A lysine sits just past the end of an exposed strand in our target, a bacterial DUF4365 domain-containing protein, offering a partner both its backbone and its positive charge. The starting design, a 64-residue minibinder, lays its fourth strand alongside that strand and rests its second helix on the neighbouring surface.

Target: MDTSQLEHIAEDHICSRLQQHGILVAKPKFDILGTDLLAFTDMKDGIKFCRIQSKGRSLLSSASSNVTIAKNHVSSGFIVFLYLVFCESDQRLYVFFESDIQQWSTNSKQKEYKLSISATTAKENLKHYEYDASKGKLIKAVIANAEASGEFHRLIYGCVSATLPPMVGAAFGTVINQND

Starting design: MDELKEYLKGYKKVESKNGDTLFYKTDDPSIVLKLGDSVLFIDVFKSQVKEFLDKLKEYIKKQN

The two are predicted to dock like this:
Amino acid sequence: MDTSQLEHIAEDHICSRLQQHGILVAKPKFDILGTDLLAFTDMKDGIKFCRIQSKGRSLLSSASSNVTIAKNHVSSGFIVFLYLVFCESDQRLYVFFESDIQQWSTNSKQKEYKLSISATTAKENLKHYEYDASKGKLIKAVIANAEASGEFHRLIYGCVSATLPPMVGAAFGTVINQND
Amino acid sequence: MDELKEYLKGYKKVESKNGDTLFYKTDDPSIVLKLGDSVLFIDVFKSQVKEFLDKLKEYIKKQN
């Protein structure tokens, strides 16, 4: 199973786990800052969300693997999930928050954080990062503490710059309302 | 600007007095959120489409 298939499977598992916590999940339409999923909670006090990058790796035919994350993608509103296949009957989901990722090895030439994974030590080395209900609560806390305008603006600018011209100013909103 | 107009053809909208706007299509997971001067383009998961839209509509109408 290739990395692309694993990452799609990982997204399904992530969505299932988050939805069980009442977390709403969406996918951004445009590639923005390494974001595969957006997670939202209750919208009573505003629209707030965190960014999620999904990683999938298999240790079935390889004794080791690694995960890399661009340093400029990492922020307090950014979360990495790792779906790790040990065998056909043993797959595990791990979650890493900003402070966890910042402890990974770095490659300053490539401006990346790197997590090295060994088939023989991964379960012990990563045991504290395995997803459970307490991690769901932490994700809700990350979302609740997000600055809606700041984090939201950052995503929109990145998304628009990658595919569409940046959307600038109140003129955009006026144009949309008048021309619909 | 022209690319956004093209993208939003066929979308319905719910807007507030302050300009916050939800763009959506019936039973379609593709939604667009305009909040202030910012625009977010997302696909929600099919199992959550109704809940997403209900909560977003409620929030935007509450701003009126």

All structures and outcomes here come from computation, and none has been measured in an experiment. Each trial makes substitutions in the template, meaning the best design so far. Target residues are always identified as such, and all others belong to the binder.

## Trial 1: D43E/Y59W

D43, on strand 4, pairs with the backbone of target K27 and forms a salt bridge with that lysine, target K29. Y59, on helix 2, rests on target G46 and I47. True or false: D43E/Y59W changes predicted binding very little?

Result: True. E43 keeps the backbone bond but loses the salt bridge, while W59 also reaches target K44 and D45. The changes may offset each other, or both may be minor. The starting design remains the template.

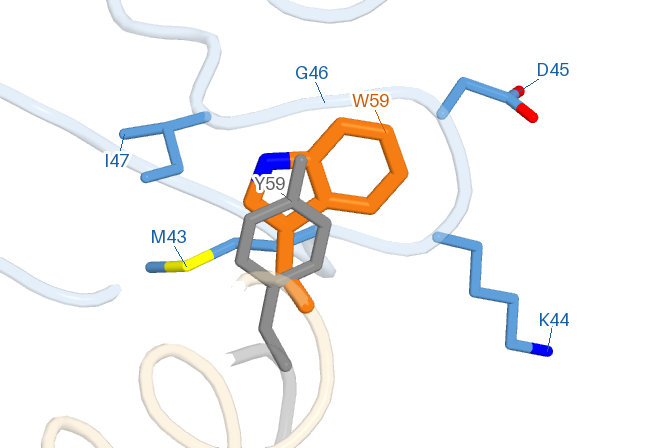
Y59W is shown with the old side chain gray, the new one orange, and target K44, D45, G46 and I47 blue. Dashes in these pictures mark polar contacts in a single prediction; only those that persist from model to model count as bonds in the text.

## Trial 2: L35V/F45R/F52L

L35, on strand 3, touches target I47 and F152. Loop residue F45 meets target C15 and V25, and F52, on helix 2, covers target L24, V25, A26, F40 and M43. Is L35V/F45R/F52L predicted to bind better than the template, worse, or the same?

Result: Worse. V35 only grazes target I156, R45 loses the backbone bond to target V25, and L52 retains just target L24 and F40. Thinner hydrophobic packing is the likely cause, though we cannot single out a substitution.

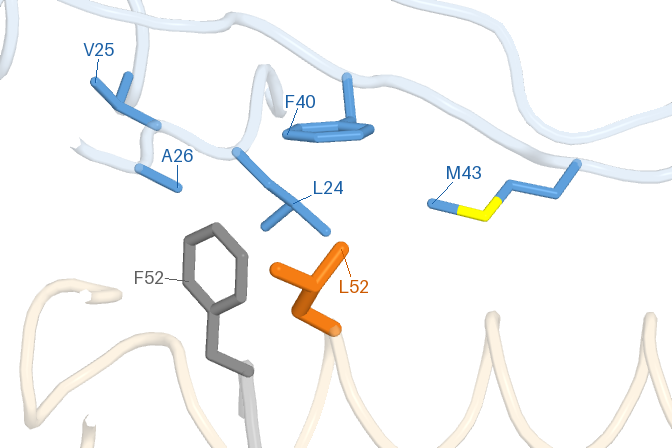
F52L is shown with target L24, V25, A26, F40 and M43.

## Trial 3: F41A/V44P

On strand 4, F41 bonds to the backbone of target K29 and lies against target K29, F30 and L164, while V44 brushes target V25 and A26. Does F41A/V44P enhance predicted binding?

Result: Yes, and this becomes the template. A41 keeps the backbone bond but leaves target L164, and P44 settles on target A26. Elsewhere, K62 gains a hydrogen bond to the backbone of target K44, and S30 loses its bond to target K29. Less bulk may help the strand seat, or proline may steady its end.

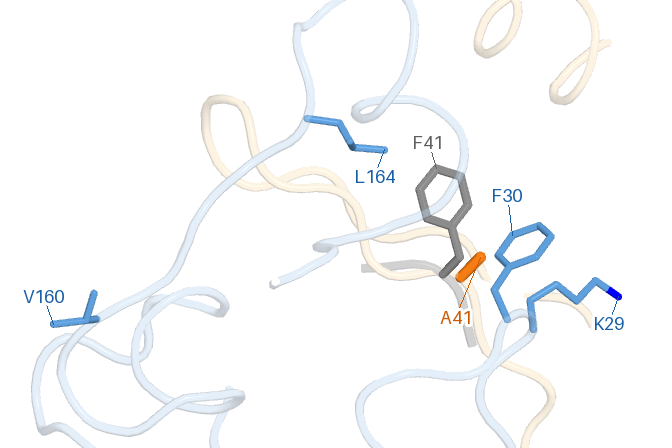
F41A is shown with target K29, F30, V160 and L164.

## Trial 4: F45L/L56M/K62R

F45 lies on target C15 and V25. Along helix 2, L56 touches target M43 and I47, and K62 bonds to target K44. True or false: F45L/L56M/K62R leaves predicted binding nearly unchanged?

Result: False; predicted binding improves, and these substitutions are carried forward. The binder shifts, L45 adds contact with target Q19, and M56 keeps the same partners. R62 hydrogen-bonds to the backbone at both target M43 and K44, as its broad guanidinium group allows. Either the loop's fit or this anchoring could explain the gain.

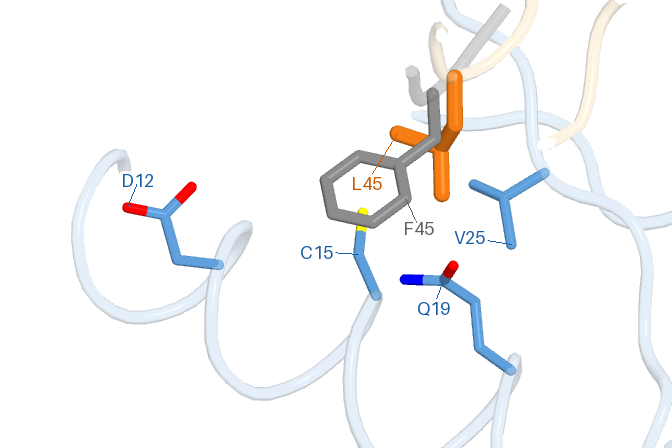
F45L is shown with target D12, C15, Q19 and V25.

## Trial 5: S30R/E51M

In this template, loop residue S30 again hydrogen-bonds to target K29, and E51, on helix 2, touches target L24. Should we expect S30R/E51M to bind better, worse, or the same?

Result: Worse, by prediction. The binder moves, with M51 still on target L24, but R30 now sits close to target K29. Repulsion between their positive charges is a plausible cause.

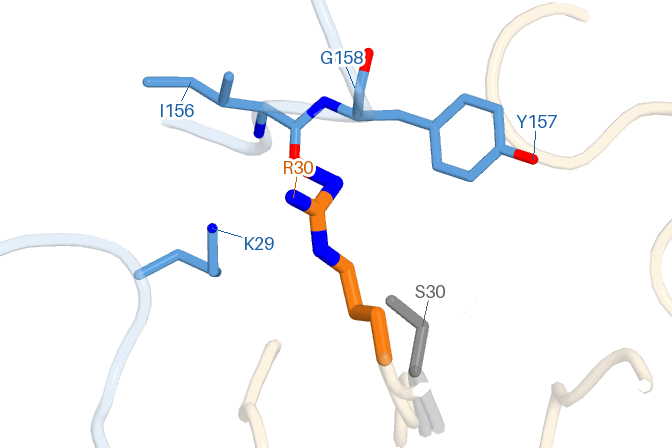
S30R is shown with target K29, I156 and Y157.

## Trial 6: D28I/S30E/D43E

D28, in a loop, has no lasting target contact, whereas S30 and D43 both engage target K29. Is modelled binding enhanced by D28I/S30E/D43E?

Result: No, essentially unaltered. I28 finds no partner, E30 only skims target K29, and E43 keeps its backbone bond without the salt bridge. Placing acids near a lysine apparently does not guarantee a useful pairing.

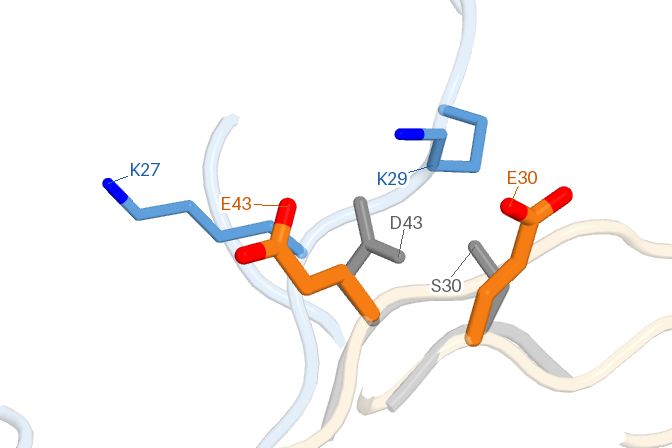
D43E and S30E are shown with target K27 and K29.

## Trial 7: D43E/S47E

D43 bridges to target K29, and loop residue S47 hydrogen-bonds to target Q19. True or false: D43E/S47E makes little difference to predicted binding?

Result: True. This time E43 preserves the salt bridge along with the backbone bond, and E47 still bonds to target Q19. The longer side chains seem to do the same jobs.

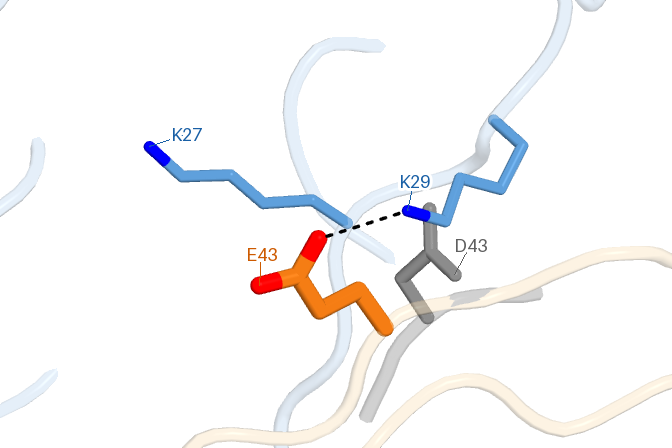
D43E is shown with target K27 and K29.

## Trial 8: D43E/K46P

While D43 engages target K27 and K29, K46 in the following loop has no regular partner on the target. Is D43E/K46P better, worse, or the same in computed binding?

Result: The same. E43 holds its backbone bond and salt bridge, and P46 stays out of the interface. A shift brings S38 onto target Y157, with no evident benefit.

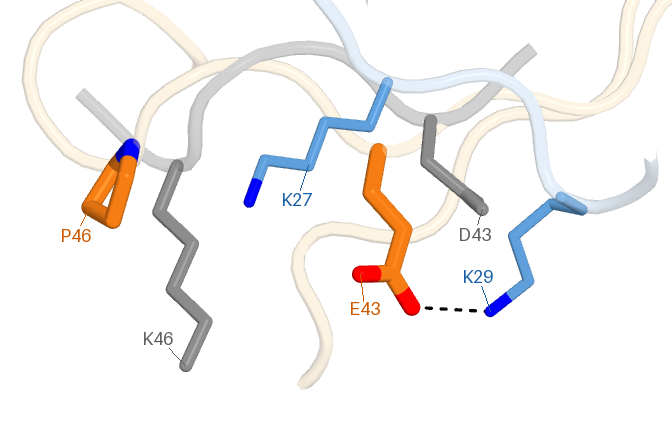
D43E and K46P are shown with target K27 and K29.

## Trial 9: D20N/S47E/F52M

D20, on strand 2, makes no persistent contact, S47 bonds to target Q19, and F52 covers the hydrophobic patch around target L24 and F40. Does D20N/S47E/F52M enhance predicted binding?

Result: No, it is greatly diminished. The binder cannot be placed reliably, so we have no new contacts to read. Since S47E is tolerated in trial 7 and D20 lies outside the interface, suspicion falls on losing the aromatic ring at 52.

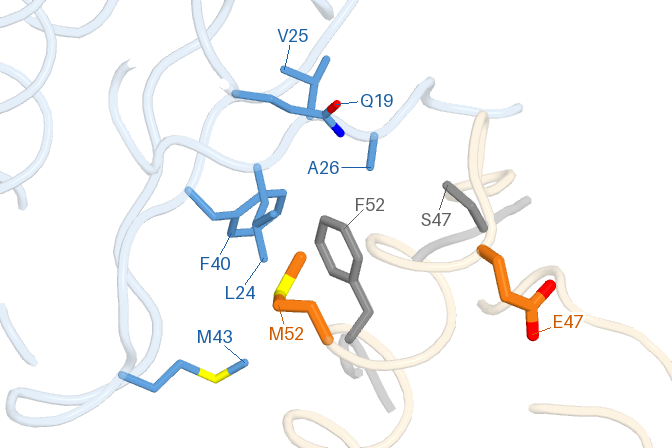
F52M and S47E are shown with target Q19, L24, F40 and M43.

## Trial 10: L33A/F52I

L33, on strand 3, leans on target I47, and F52 spans the patch from target L24 to M43. True or false: L33A/F52I hardly changes predicted binding?

Result: False; predicted binding deteriorates sharply, and no trustworthy arrangement emerges. Branched isoleucine probably cannot replace a broad, flat ring, although trimming L33 may contribute.

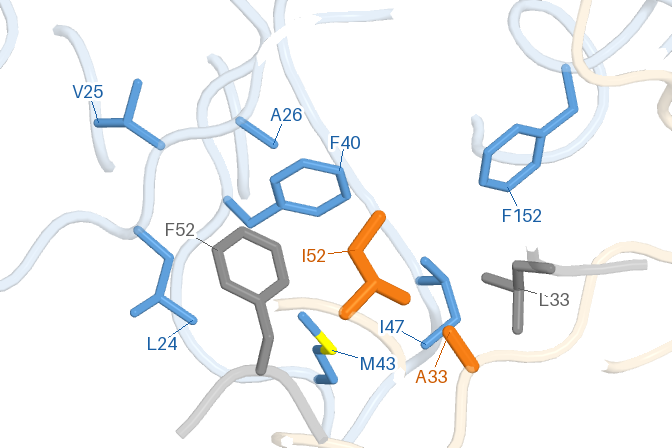
F52I and L33A are laid onto the template's pose, with target L24, F40, M43 and I47.

## Trial 11: A41F/L45I

A41 sits against target K29, and L45 nestles among target C15, Q19 and V25. Is A41F/L45I predicted to be better, worse, or the same at binding?

Result: Worse. As the binder shifts, F41 adds target F30, V160 and L164, but I45 loses target C15 and Q19. The ring may displace the strand, or isoleucine may fit the loop less well. Notice that added contacts need not bring improvement.

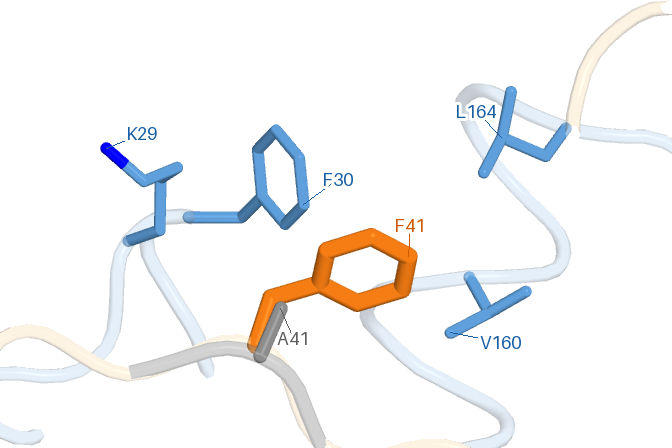
A41F is shown with target K29, F30, V160 and L164, the old binder laid onto the new pose.

## Trial 12: E3L/L40H/A41Y

E3, on helix 1, grazes target V160. On strand 4, L40 presses against target F49 and F152, and A41 against target K29. Does E3L/L40H/A41Y strengthen modelled binding?

Result: No, it is diminished. In the shifted complex, L3 has no stable contact, H40 trades both aromatic partners for target I156, and Y41 adds target F30 and V168. Polar histidine probably suits that greasy spot poorly, and bulk at 41 may also cost something.

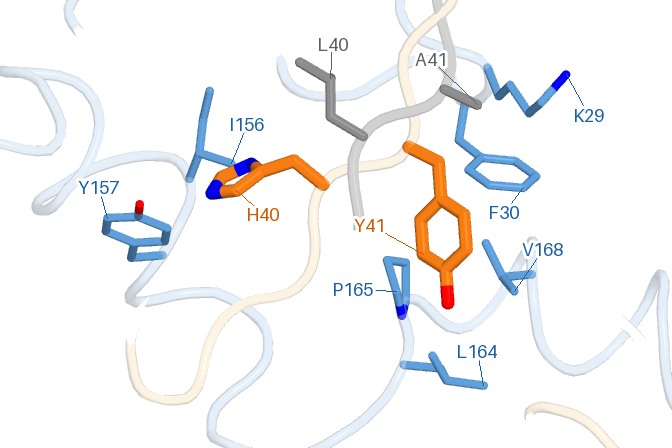
A41Y and L40H are shown with target K29, F30, I156 and V168.

## Trial 13: D2I/V32I/L33Y

Neither D2, on helix 1, nor V32, on strand 3, holds onto the target, while L33 touches target I47. True or false: D2I/V32I/L33Y has little effect on predicted binding?

Result: True. I2 and I32 remain unengaged, and Y33 still meets target I47. The binder shifts, parting L35 from target I47 and R62 from target M43, so those contacts appear dispensable here.

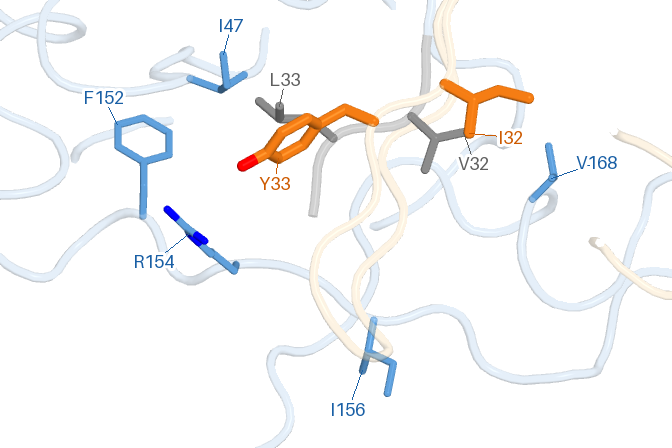
L33Y and V32I are shown with target I47, F152 and I156.

## Trial 14: S38P/F52L

S38, on strand 4, lightly touches target H153, and F52 lies across target L24, V25, A26, F40 and M43. Does S38P/F52L make expected binding better, worse, or the same?

Result: Far worse, with no dependable placement of the binder. Losing the ring is again a likely cause. The drop exceeds that of trial 2, which also includes F52L, so proline may additionally disturb the strand.

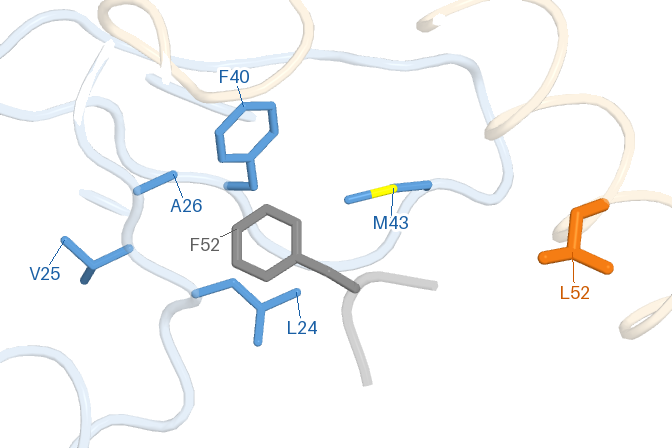
F52L is laid onto the template's pose, with target L24, V25, A26, F40 and M43.

## Trial 15: S38T/L45I

S38 skims target H153, and L45 contacts target C15, Q19 and V25. Is predicted binding enhanced by S38T/L45I?

Result: No, diminished. T38 picks up target Y157, and I45 keeps the leucine's partners and backbone bond. The contacts do not explain this loss.

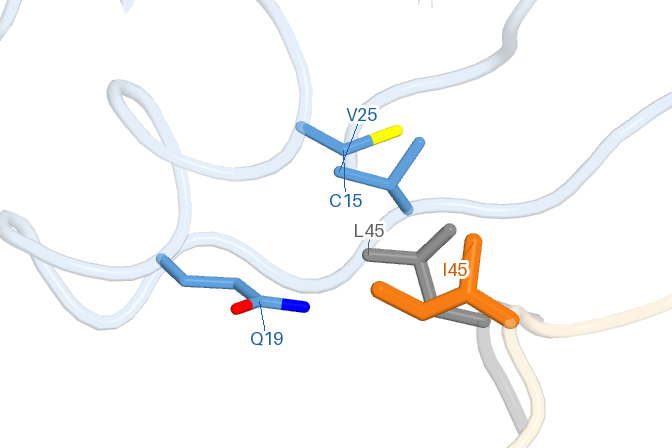
L45I is shown with target C15, Q19 and V25.

## Trial 16: D2S/L4M/L45I

D2 and L4, on helix 1, have no consistent target contacts, while L45 meets target C15, Q19 and V25. True or false: D2S/L4M/L45I changes computed binding very little?

Result: True. S2 and M4 stay unengaged. With a shift of the binder, I45 leaves target C15 while P44 gains contact with target A26, perhaps in compensation. Isoleucine can thus be tolerated at 45 in some company.

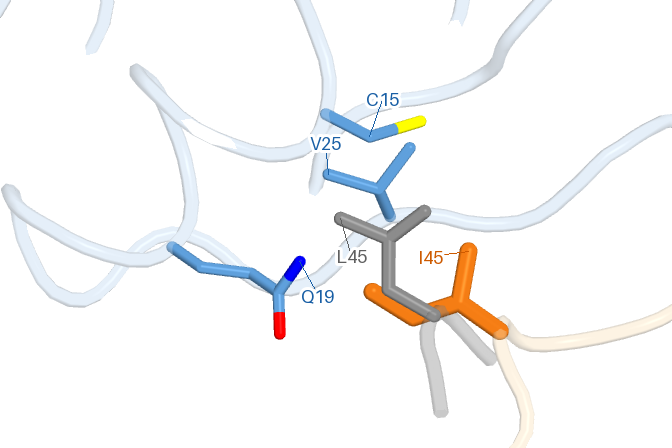
L45I is shown beside target C15, Q19 and V25.

## Trial 17: L40M/A41G

L40 touches target F49 and F152, and A41 both touches target K29 and pairs with its backbone. Is L40M/A41G predicted to bind better, worse, or the same?

Result: The same. M40 finds aromatic partners in target F40 and F49, G41 keeps only the backbone bond, and L4 reaches target M167. This suggests that 40 accepts another hydrophobic residue and that 41 works mainly through its backbone.

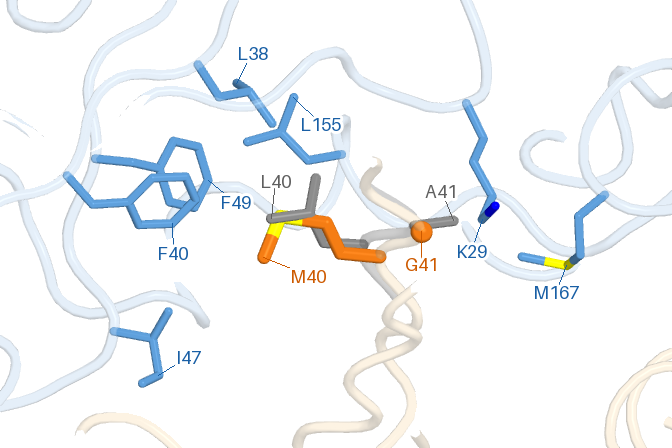
L40M and A41G are shown with target K29, F40, F49 and M167.

## Trial 18: L40Q/L45M/Q48L

L40 meets target F49 and F152, and L45 meets target C15, Q19 and V25. Loop residue Q48 hydrogen-bonds to the backbone of target I23 and V25. Does L40Q/L45M/Q48L enhance predicted binding?

Result: No, it falls steeply. L48 touches target Q19 and L24 but cannot make glutamine's hydrogen bonds. Q40 loses target F49, and both M45 and S47 let go of target Q19. Stripping the loop of its polar anchors while putting an amide in a hydrophobic spot probably accounts for the fall.

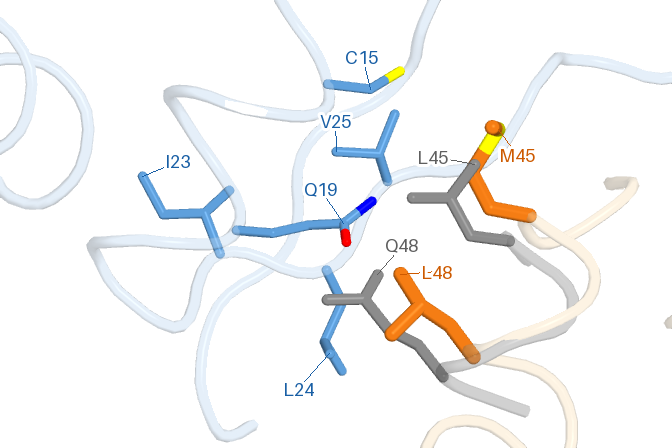
L45M and Q48L are shown with target C15, Q19, I23, L24 and V25.

## What the target wants

The best design overall comes from trial 4. It carries F41A/V44P/F45L/L56M/K62R, has a confidently modelled interface, and is predicted to bind far better than the start.

Final design: MDELKEYLKGYKKVESKNGDTLFYKTDDPSIVLKLGDSVLAIDPLKSQVKEFLDKMKEYIKRQN

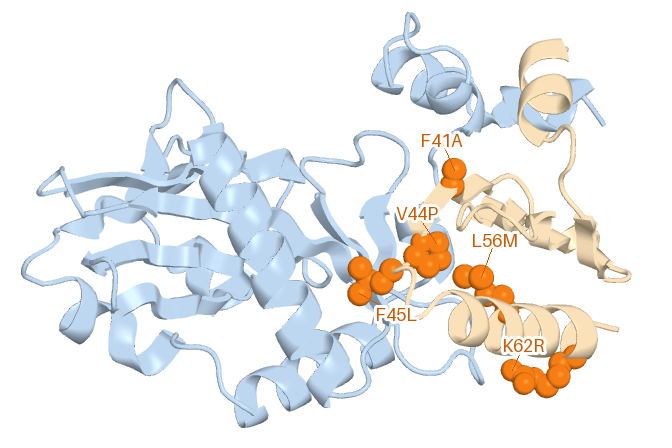
The final complex is shown with the target pale blue, the binder pale orange, and side chains that differ from the start as orange spheres.

So what do the predictions favor? They favor backbone pairing from binder positions 41, 43 and 45 to target K29, K27 and V25, supported by hydrophobic packing. Phenylalanine at 52 is the clearest preference: every variant replacing it fares worse, although none changes it alone. Position 40 suits leucine or methionine against the target's aromatic rings, 41 does well small, and 43 accepts either acid. The favored design also has proline at 44, leucine at 45, glutamine at 48 bonding to the target's backbone, and methionine at 56 and arginine at 62 against the target loop around M43, though their separate contributions remain unresolved.

The predictions argue against an aliphatic residue at 52, a polar one at 40, a large ring at 41, loss of the amide at 48, and a positive charge at 30 beside target K29.